A valine on a β-strand sat in the middle of this site, offering a small hydrophobic surface among polar and charged neighbours. It belonged to our target, UPF0235 protein A3F68_07200 from unclassified Acidobacteriota.

Here is the target sequence: MTILVHVQPRAKQTKIVMDSSGGWKLYLTAPPVDGKANEACIHFLAKELHIPRSKVRLISGIKSRKKVFAIDGITDQEFRRLLG

We began with a helical minibinder of 63 residues: SLQEYMFEKSYDFIEEPLQEIYVAMYRQIEELGGSKGQQNFLEKIFLSILEIVENILKKIFLQ

In silico complex, binder last:
Amino acid sequence: MTILVHVQPRAKQTKIVMDSSGGWKLYLTAPPVDGKANEACIHFLAKELHIPRSKVRLISGIKSRKKVFAIDGITDQEFRRLLG
Amino acid sequence: SLQEYMFEKSYDFIEEPLQEIYVAMYRQIEELGGSKGQQNFLEKIFLSILEIVENILKKIFLQ
């Protein structure tokens, strides 16, 4: 599956929420340094979905708060059930 | 620098709508029972477009 996530760094806690428009917002405690934010996203998604980090790929948005991830072995329905 | 700032803002301005189009097309292929090969091809096209955009913007702002 693929997902577009809006990343908010320097949050009080790491969490993911679906907004009222059906978009995904990922709050990170990590600073907004590109490498740290990207690694934190991958680590969080892999951990919460109970999959290896190699199954979570950053496709685009290396330097942007809007990031596209590809997640192997997870359906969109499973993602929404686990994290929604 | 101003040049790096302008490059990054321009790239984000172009990348964001392309991301939305990509994710929408990916989902459409999936919903219509499309193959993994079609999704992989779409991903390759998306990444190629982003690379072209980045190279053009580097020439405009960072030369």

Every structure and every effect on binding that I describe was predicted by computation, and none was measured. Each variant was compared with the best design up to that point, which I'll call the template.

The first mutation, R27K in binder helix 1, left predicted binding essentially unchanged. Arginine had been near a like charge, target R80, whereas lysine just grazed target T2 and D76. Both side chains are positive, which may be why the exchange mattered so little. The template kept R27.

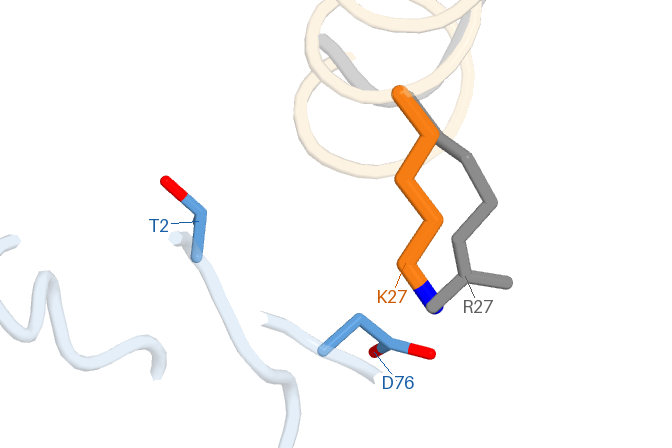
Binder mutation R27K, with the old side chain in gray, the new one in orange, and target T2 and D76 in blue. Each close-up shows one of several predicted models, with close polar atoms joined by dashes; only those that persist from model to model count as bonds in the text.

Q19D, also in helix 1, was predicted to destabilize the complex severely. Glutamine had rested against target L4 and V68 while hydrogen bonding to target S60 and the backbone of K66. With aspartate, the binder had no reliable placement. A shorter side chain that cannot donate hydrogen bonds, and brings a charge up to hydrophobic residues, probably suited this spot poorly.

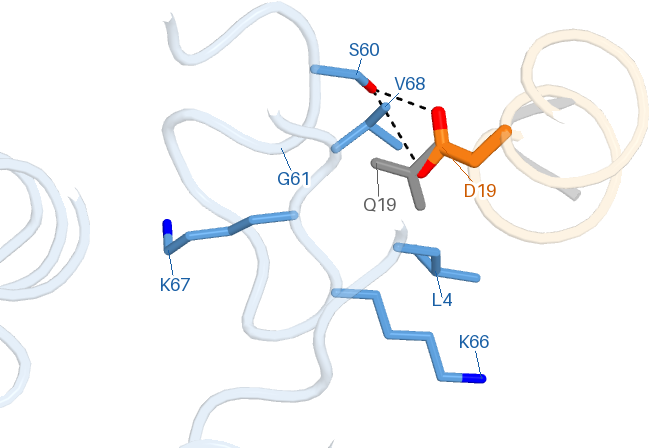
Q19D with target L4, S60, K66 and V68.

With Q19Y at the same position, the variant ranked far worse, and its binding arrangement was uncertain. Tyrosine can donate a hydrogen bond, but from the end of a bulky, rigid ring. I would infer that it could not reproduce glutamine's fit between target S60 and the K66 backbone.

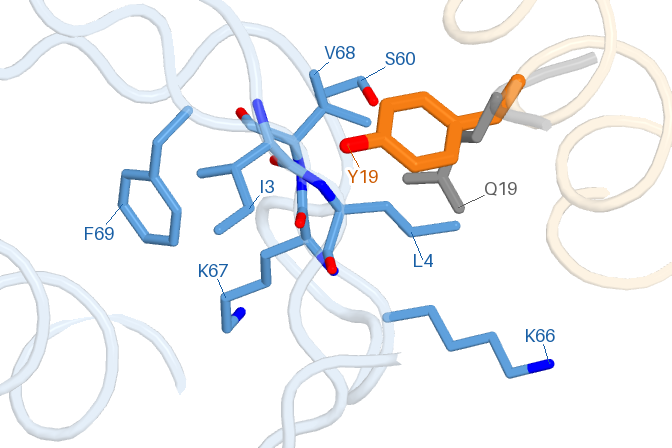
Q19Y laid onto the template's pose, with target L4, S60, K66 and V68.

E16Q, a turn earlier on helix 1, ranked about level with the template. Either side chain lay against target K66, and binder D12 picked up a hydrogen bond to target S64. Glutamine preserves glutamate's shape without its charge, so the charge seemed dispensable here. The mutation was not kept.

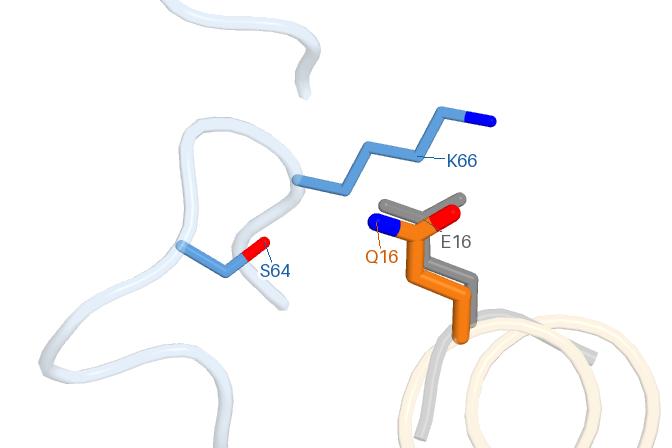
E16Q beside target S64 and K66.

Next came Y22F in helix 1, and predicted binding was greatly reduced. Tyrosine had leaned on target V68. Phenylalanine still did, and also reached target T2 and I59, so the contacts did not explain the loss. Since these residues differ only by a hydroxyl, that group apparently mattered, although no hydrogen bond from it to the target was evident.

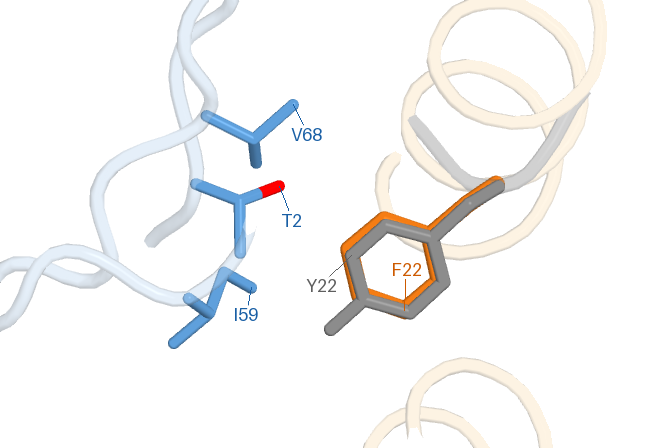
Y22F with target T2, I59 and V68.

The Y22T variant was predicted to bind much worse. Where tyrosine had covered target V68, there was now no dependable interface to inspect. Threonine has a hydroxyl too, but holds it close to the backbone, which suggested that a hydroxyl without the ring's reach was insufficient.

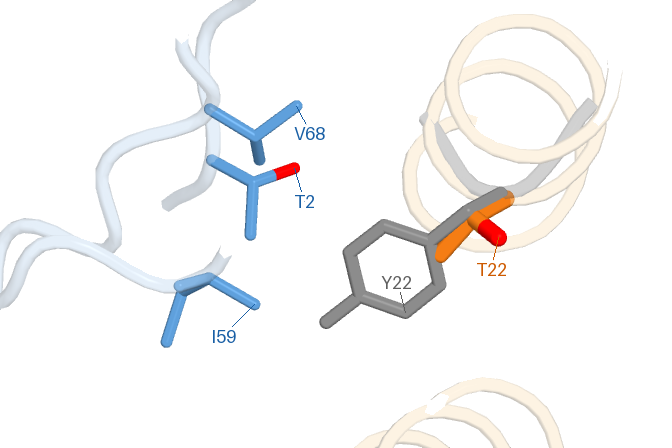
Y22T superimposed on the template's pose, near target T2, I59 and V68.

Over in binder helix 2, G37E made no appreciable difference to predicted binding. Neither residue made lasting contact with the target. Glutamate generally favors a helix more than glycine does, but no such benefit showed in the ranking, and G37 stayed.

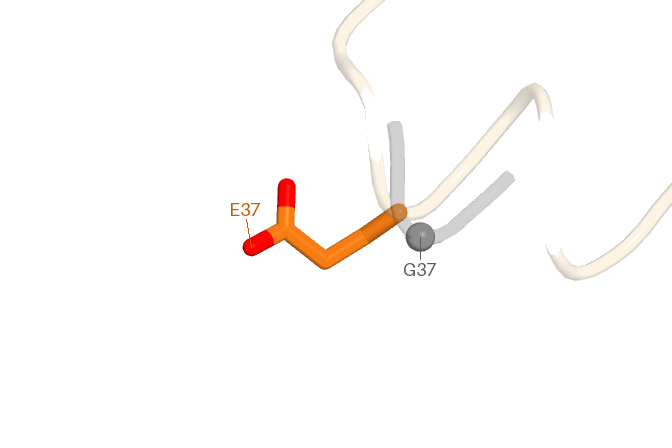
G37E, with no target residue near enough to be drawn.

E43D, further along that helix, ranked far below the template. Glutamate had formed a salt bridge with target R57 and lain across target I59, while the aspartate variant could not be placed with confidence. The charge was the same, so the missing methylene was the likely problem: an acid has to reach its partner.

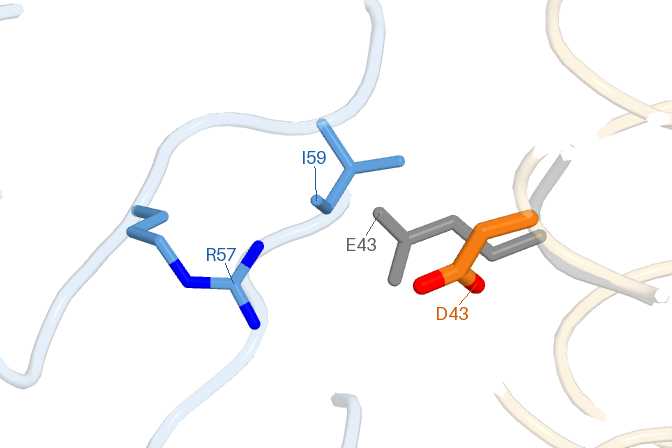
E43D with target R57 and I59.

Back in helix 1, D12E was predicted to stabilize the complex. Aspartate had only brushed target loop residue S64. Glutamate brushed both S64 and R65, and elsewhere binder E8 gained a salt bridge to target K63. A longer acid plausibly complemented this positively charged loop better, though its own contacts were light. This variant became the template.

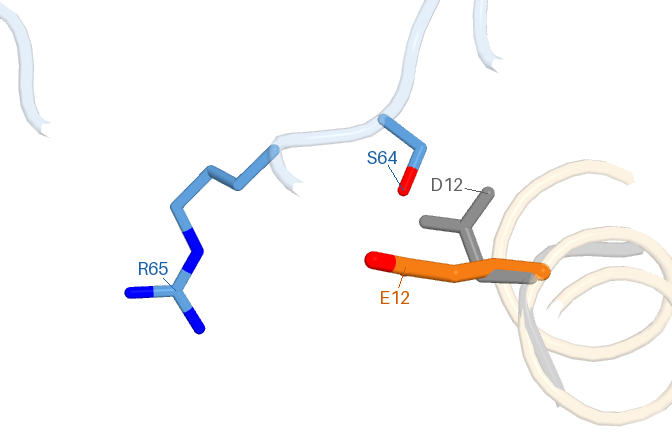
D12E next to target S64 and R65.

On that background, E16Q left predicted binding about where it was. Binder E16 now had a salt bridge to target K66, and glutamine gave that up while retaining the packing. Binder E15 also lost a hydrogen bond to target S60. Neither interaction appeared decisive, and the template retained E16.

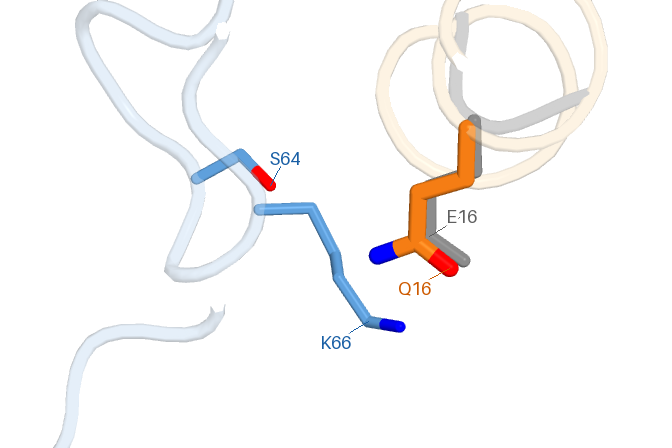
E16Q with target S64 and K66.

E15Y, at the adjacent position, sharply reduced predicted binding. Glutamate had hydrogen bonded to target S60 and the backbone of G61, but tyrosine yielded no trustworthy arrangement. A carboxylate is a compact hydrogen bond acceptor, and a large aromatic ring probably could not replace it where the target's strand turned into a loop.

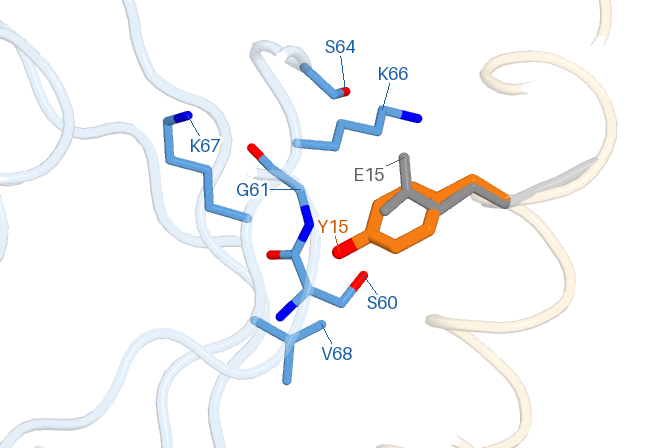
E15Y laid onto the template's pose, with target S60, G61, S64 and K66.

Q19D, made this time alongside E12, ranked far worse. Glutamine's packing against target L4 and V68 and its bonds to S60 and the K66 backbone gave way to an uncertain pose. The gain at position 12 evidently did not make up for a short acid here.

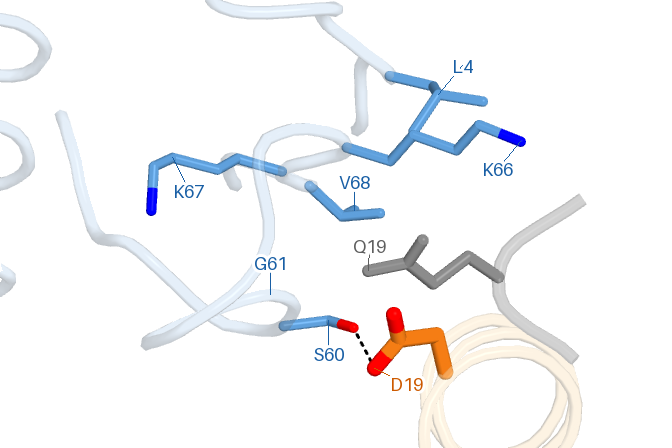
Q19D among target L4, S60, G61, K66 and V68.

In helix 2, F46N was predicted to be strongly destabilizing for the complex. The phenylalanine ring had covered target I59 and S60, and with asparagine no convincing docking emerged. A small polar amide presumably offered too little nonpolar surface to the target's isoleucine.

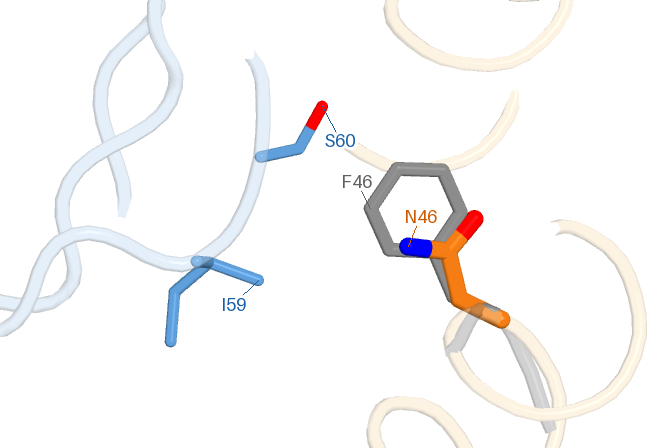
F46N overlaid on the template's pose, beside target I59 and S60.

When G37E was made in the template carrying E12, it ranked about the same. Position 37 again had no persistent partner on the target with either side chain, consistent with its tolerating the change. The glycine remained.

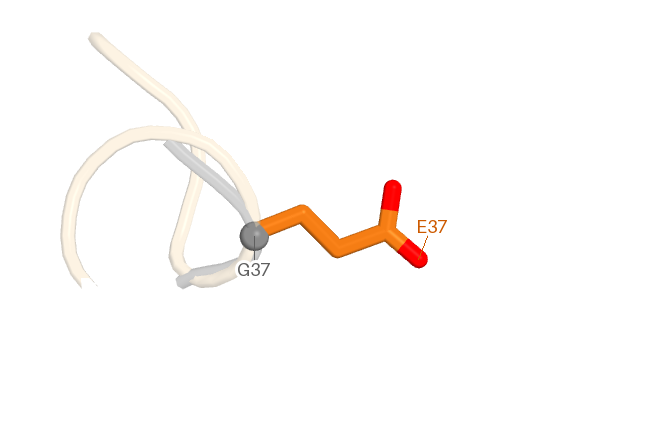
G37E on the binder, with no target residue within drawing range.

For E43K in helix 2, predicted binding fell steeply. Glutamate had paired with target R57 and rested on I59, whereas the lysine variant had no well-defined pose. Repulsion from R57 was a reasonable explanation. Taken with E43D, this suggested that the position needed both negative charge and sufficient length.

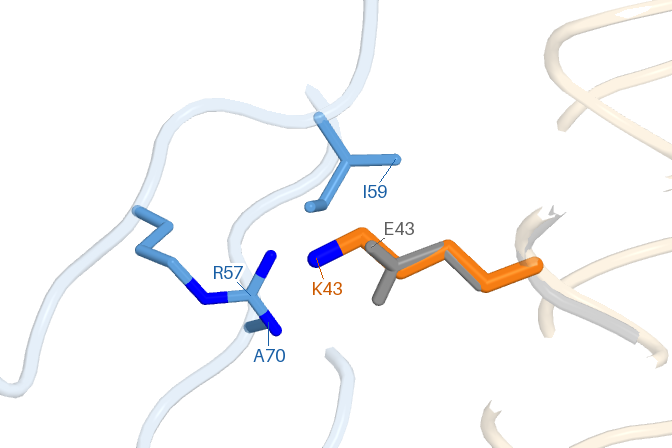
E43K placed on the template's pose, with target R57, I59 and A70.

E20I in helix 1 improved predicted binding. Glutamate had sat against target L4, yet isoleucine only skimmed it, so closer local packing was not the explanation. Farther along the helix, binder V23 gained packing with target T2, binder R27 a salt bridge to target D76, and binder E30 a hydrogen bond to the backbone of target M1. Meanwhile, the links from binder E8 to target K63 and from binder E15 to target S60 disappeared. Removing a charge beside a leucine may have let the helix settle differently. I20 joined E12 in the template.

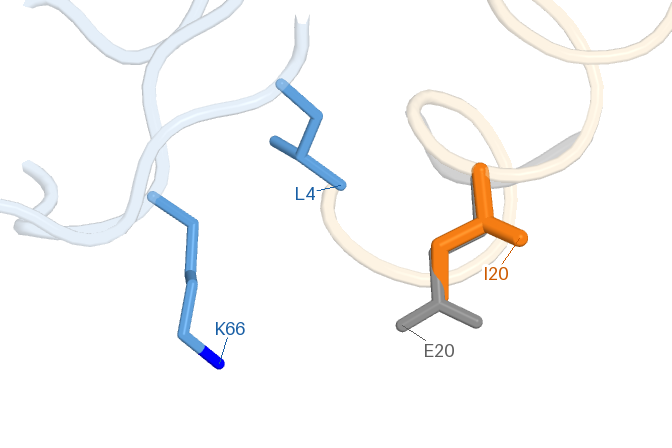
E20I with target L4 and K66.

The Q19M variant was predicted to bind worse than this template. Methionine made packing contacts with target L4, S60, K66 and V68, but lacked glutamine's hydrogen bonds. The binder regained its E8 salt bridge and its E15 bond to target S60, while losing the V23 contact with target T2 and the E30 bond to target M1. The setback was less severe than those with aspartate or tyrosine on earlier templates, suggesting that a flexible chain of similar size did part of the job and the amide did the rest. Q19 stayed.

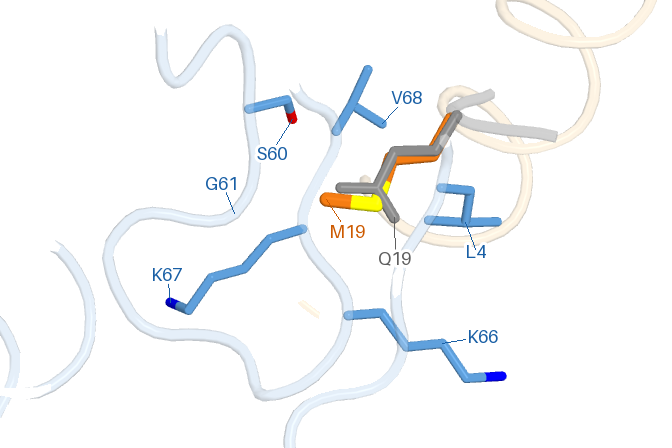
Q19M surrounded by target L4, S60, K66 and V68.

Y26D, toward the end of helix 1, ranked better. Tyrosine had lain against target M1 and T2. Aspartate kept contact with T2 and hydrogen bonded to both its side chain and its backbone. Binder R27 added packing with target D76, and binder E30 traded its bond to target M1 for one to the D76 backbone, along with packing on target T75. The polar groups at the start of this target strand seemed to prefer a small acceptor to a broad ring. D26 was carried forward.

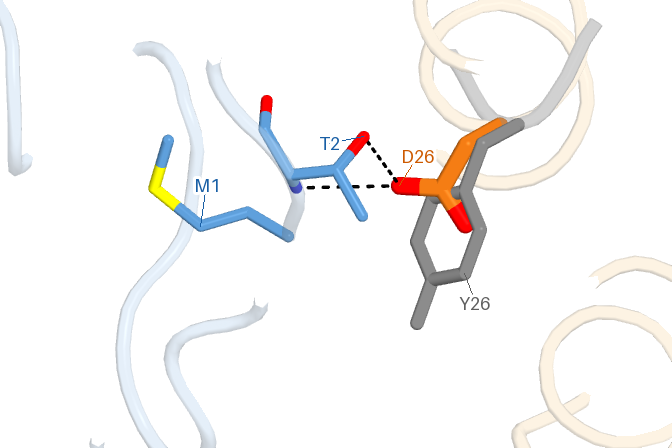
Y26D beside target M1 and T2.

A turn away, Y22N was predicted to destabilize the complex greatly. Tyrosine had been resting on target T2 and V68, and asparagine left the binder's position unresolved. Like threonine, it offered polarity without the ring, while phenylalanine had offered the ring without the hydroxyl. The simplest reading was that this position needed both.

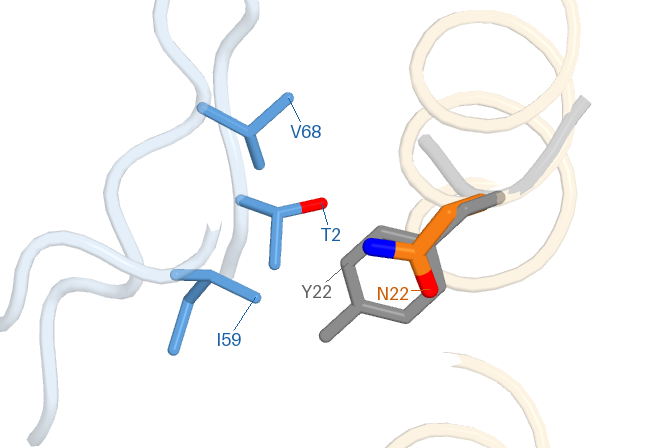
Y22N laid onto the template's pose, with target T2, I59 and V68.

The best design overall therefore carried D12E, E20I and Y26D. It ranked far better than the starting design, and its interface was predicted with confidence.

Its sequence was: SLQEYMFEKSYEFIEEPLQIIYVAMDRQIEELGGSKGQQNFLEKIFLSILEIVENILKKIFLQ

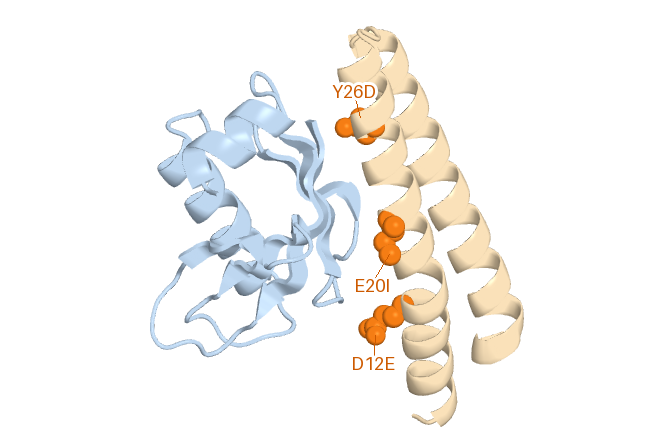
The whole final complex, with the target in pale blue, the binder in pale orange, and the side chains changed by D12E, E20I and Y26D as orange spheres.

So what did this target want from a binder? On helix 1, the predictions favored glutamine at 19, bonding to target S60 and the K66 backbone while covering L4 and V68, and tyrosine at 22, over target T2 and V68. Around those, they favored glutamate at 15 for the target's G61 backbone and aspartate at 26 for target T2. They also preferred the longer acid at 12, near the target's basic loop, and nonpolar isoleucine over glutamate at 20, near target L4. On helix 2, they favored glutamate at 43, long enough to meet target R57, and a hydrophobic ring at 46 against target I59.

Binder positions 16, 27 and 37 tolerated the mutations tried, with no predicted gain. What the predictions argued against was replacing the amide at 19, trimming the tyrosine at 22, putting a bulky ring at 15, shortening or reversing the acid at 43, or making 46 small and polar. Even conservative mutations deserved caution, because losing just a hydroxyl at 22 or a methylene at 43 greatly reduced predicted binding.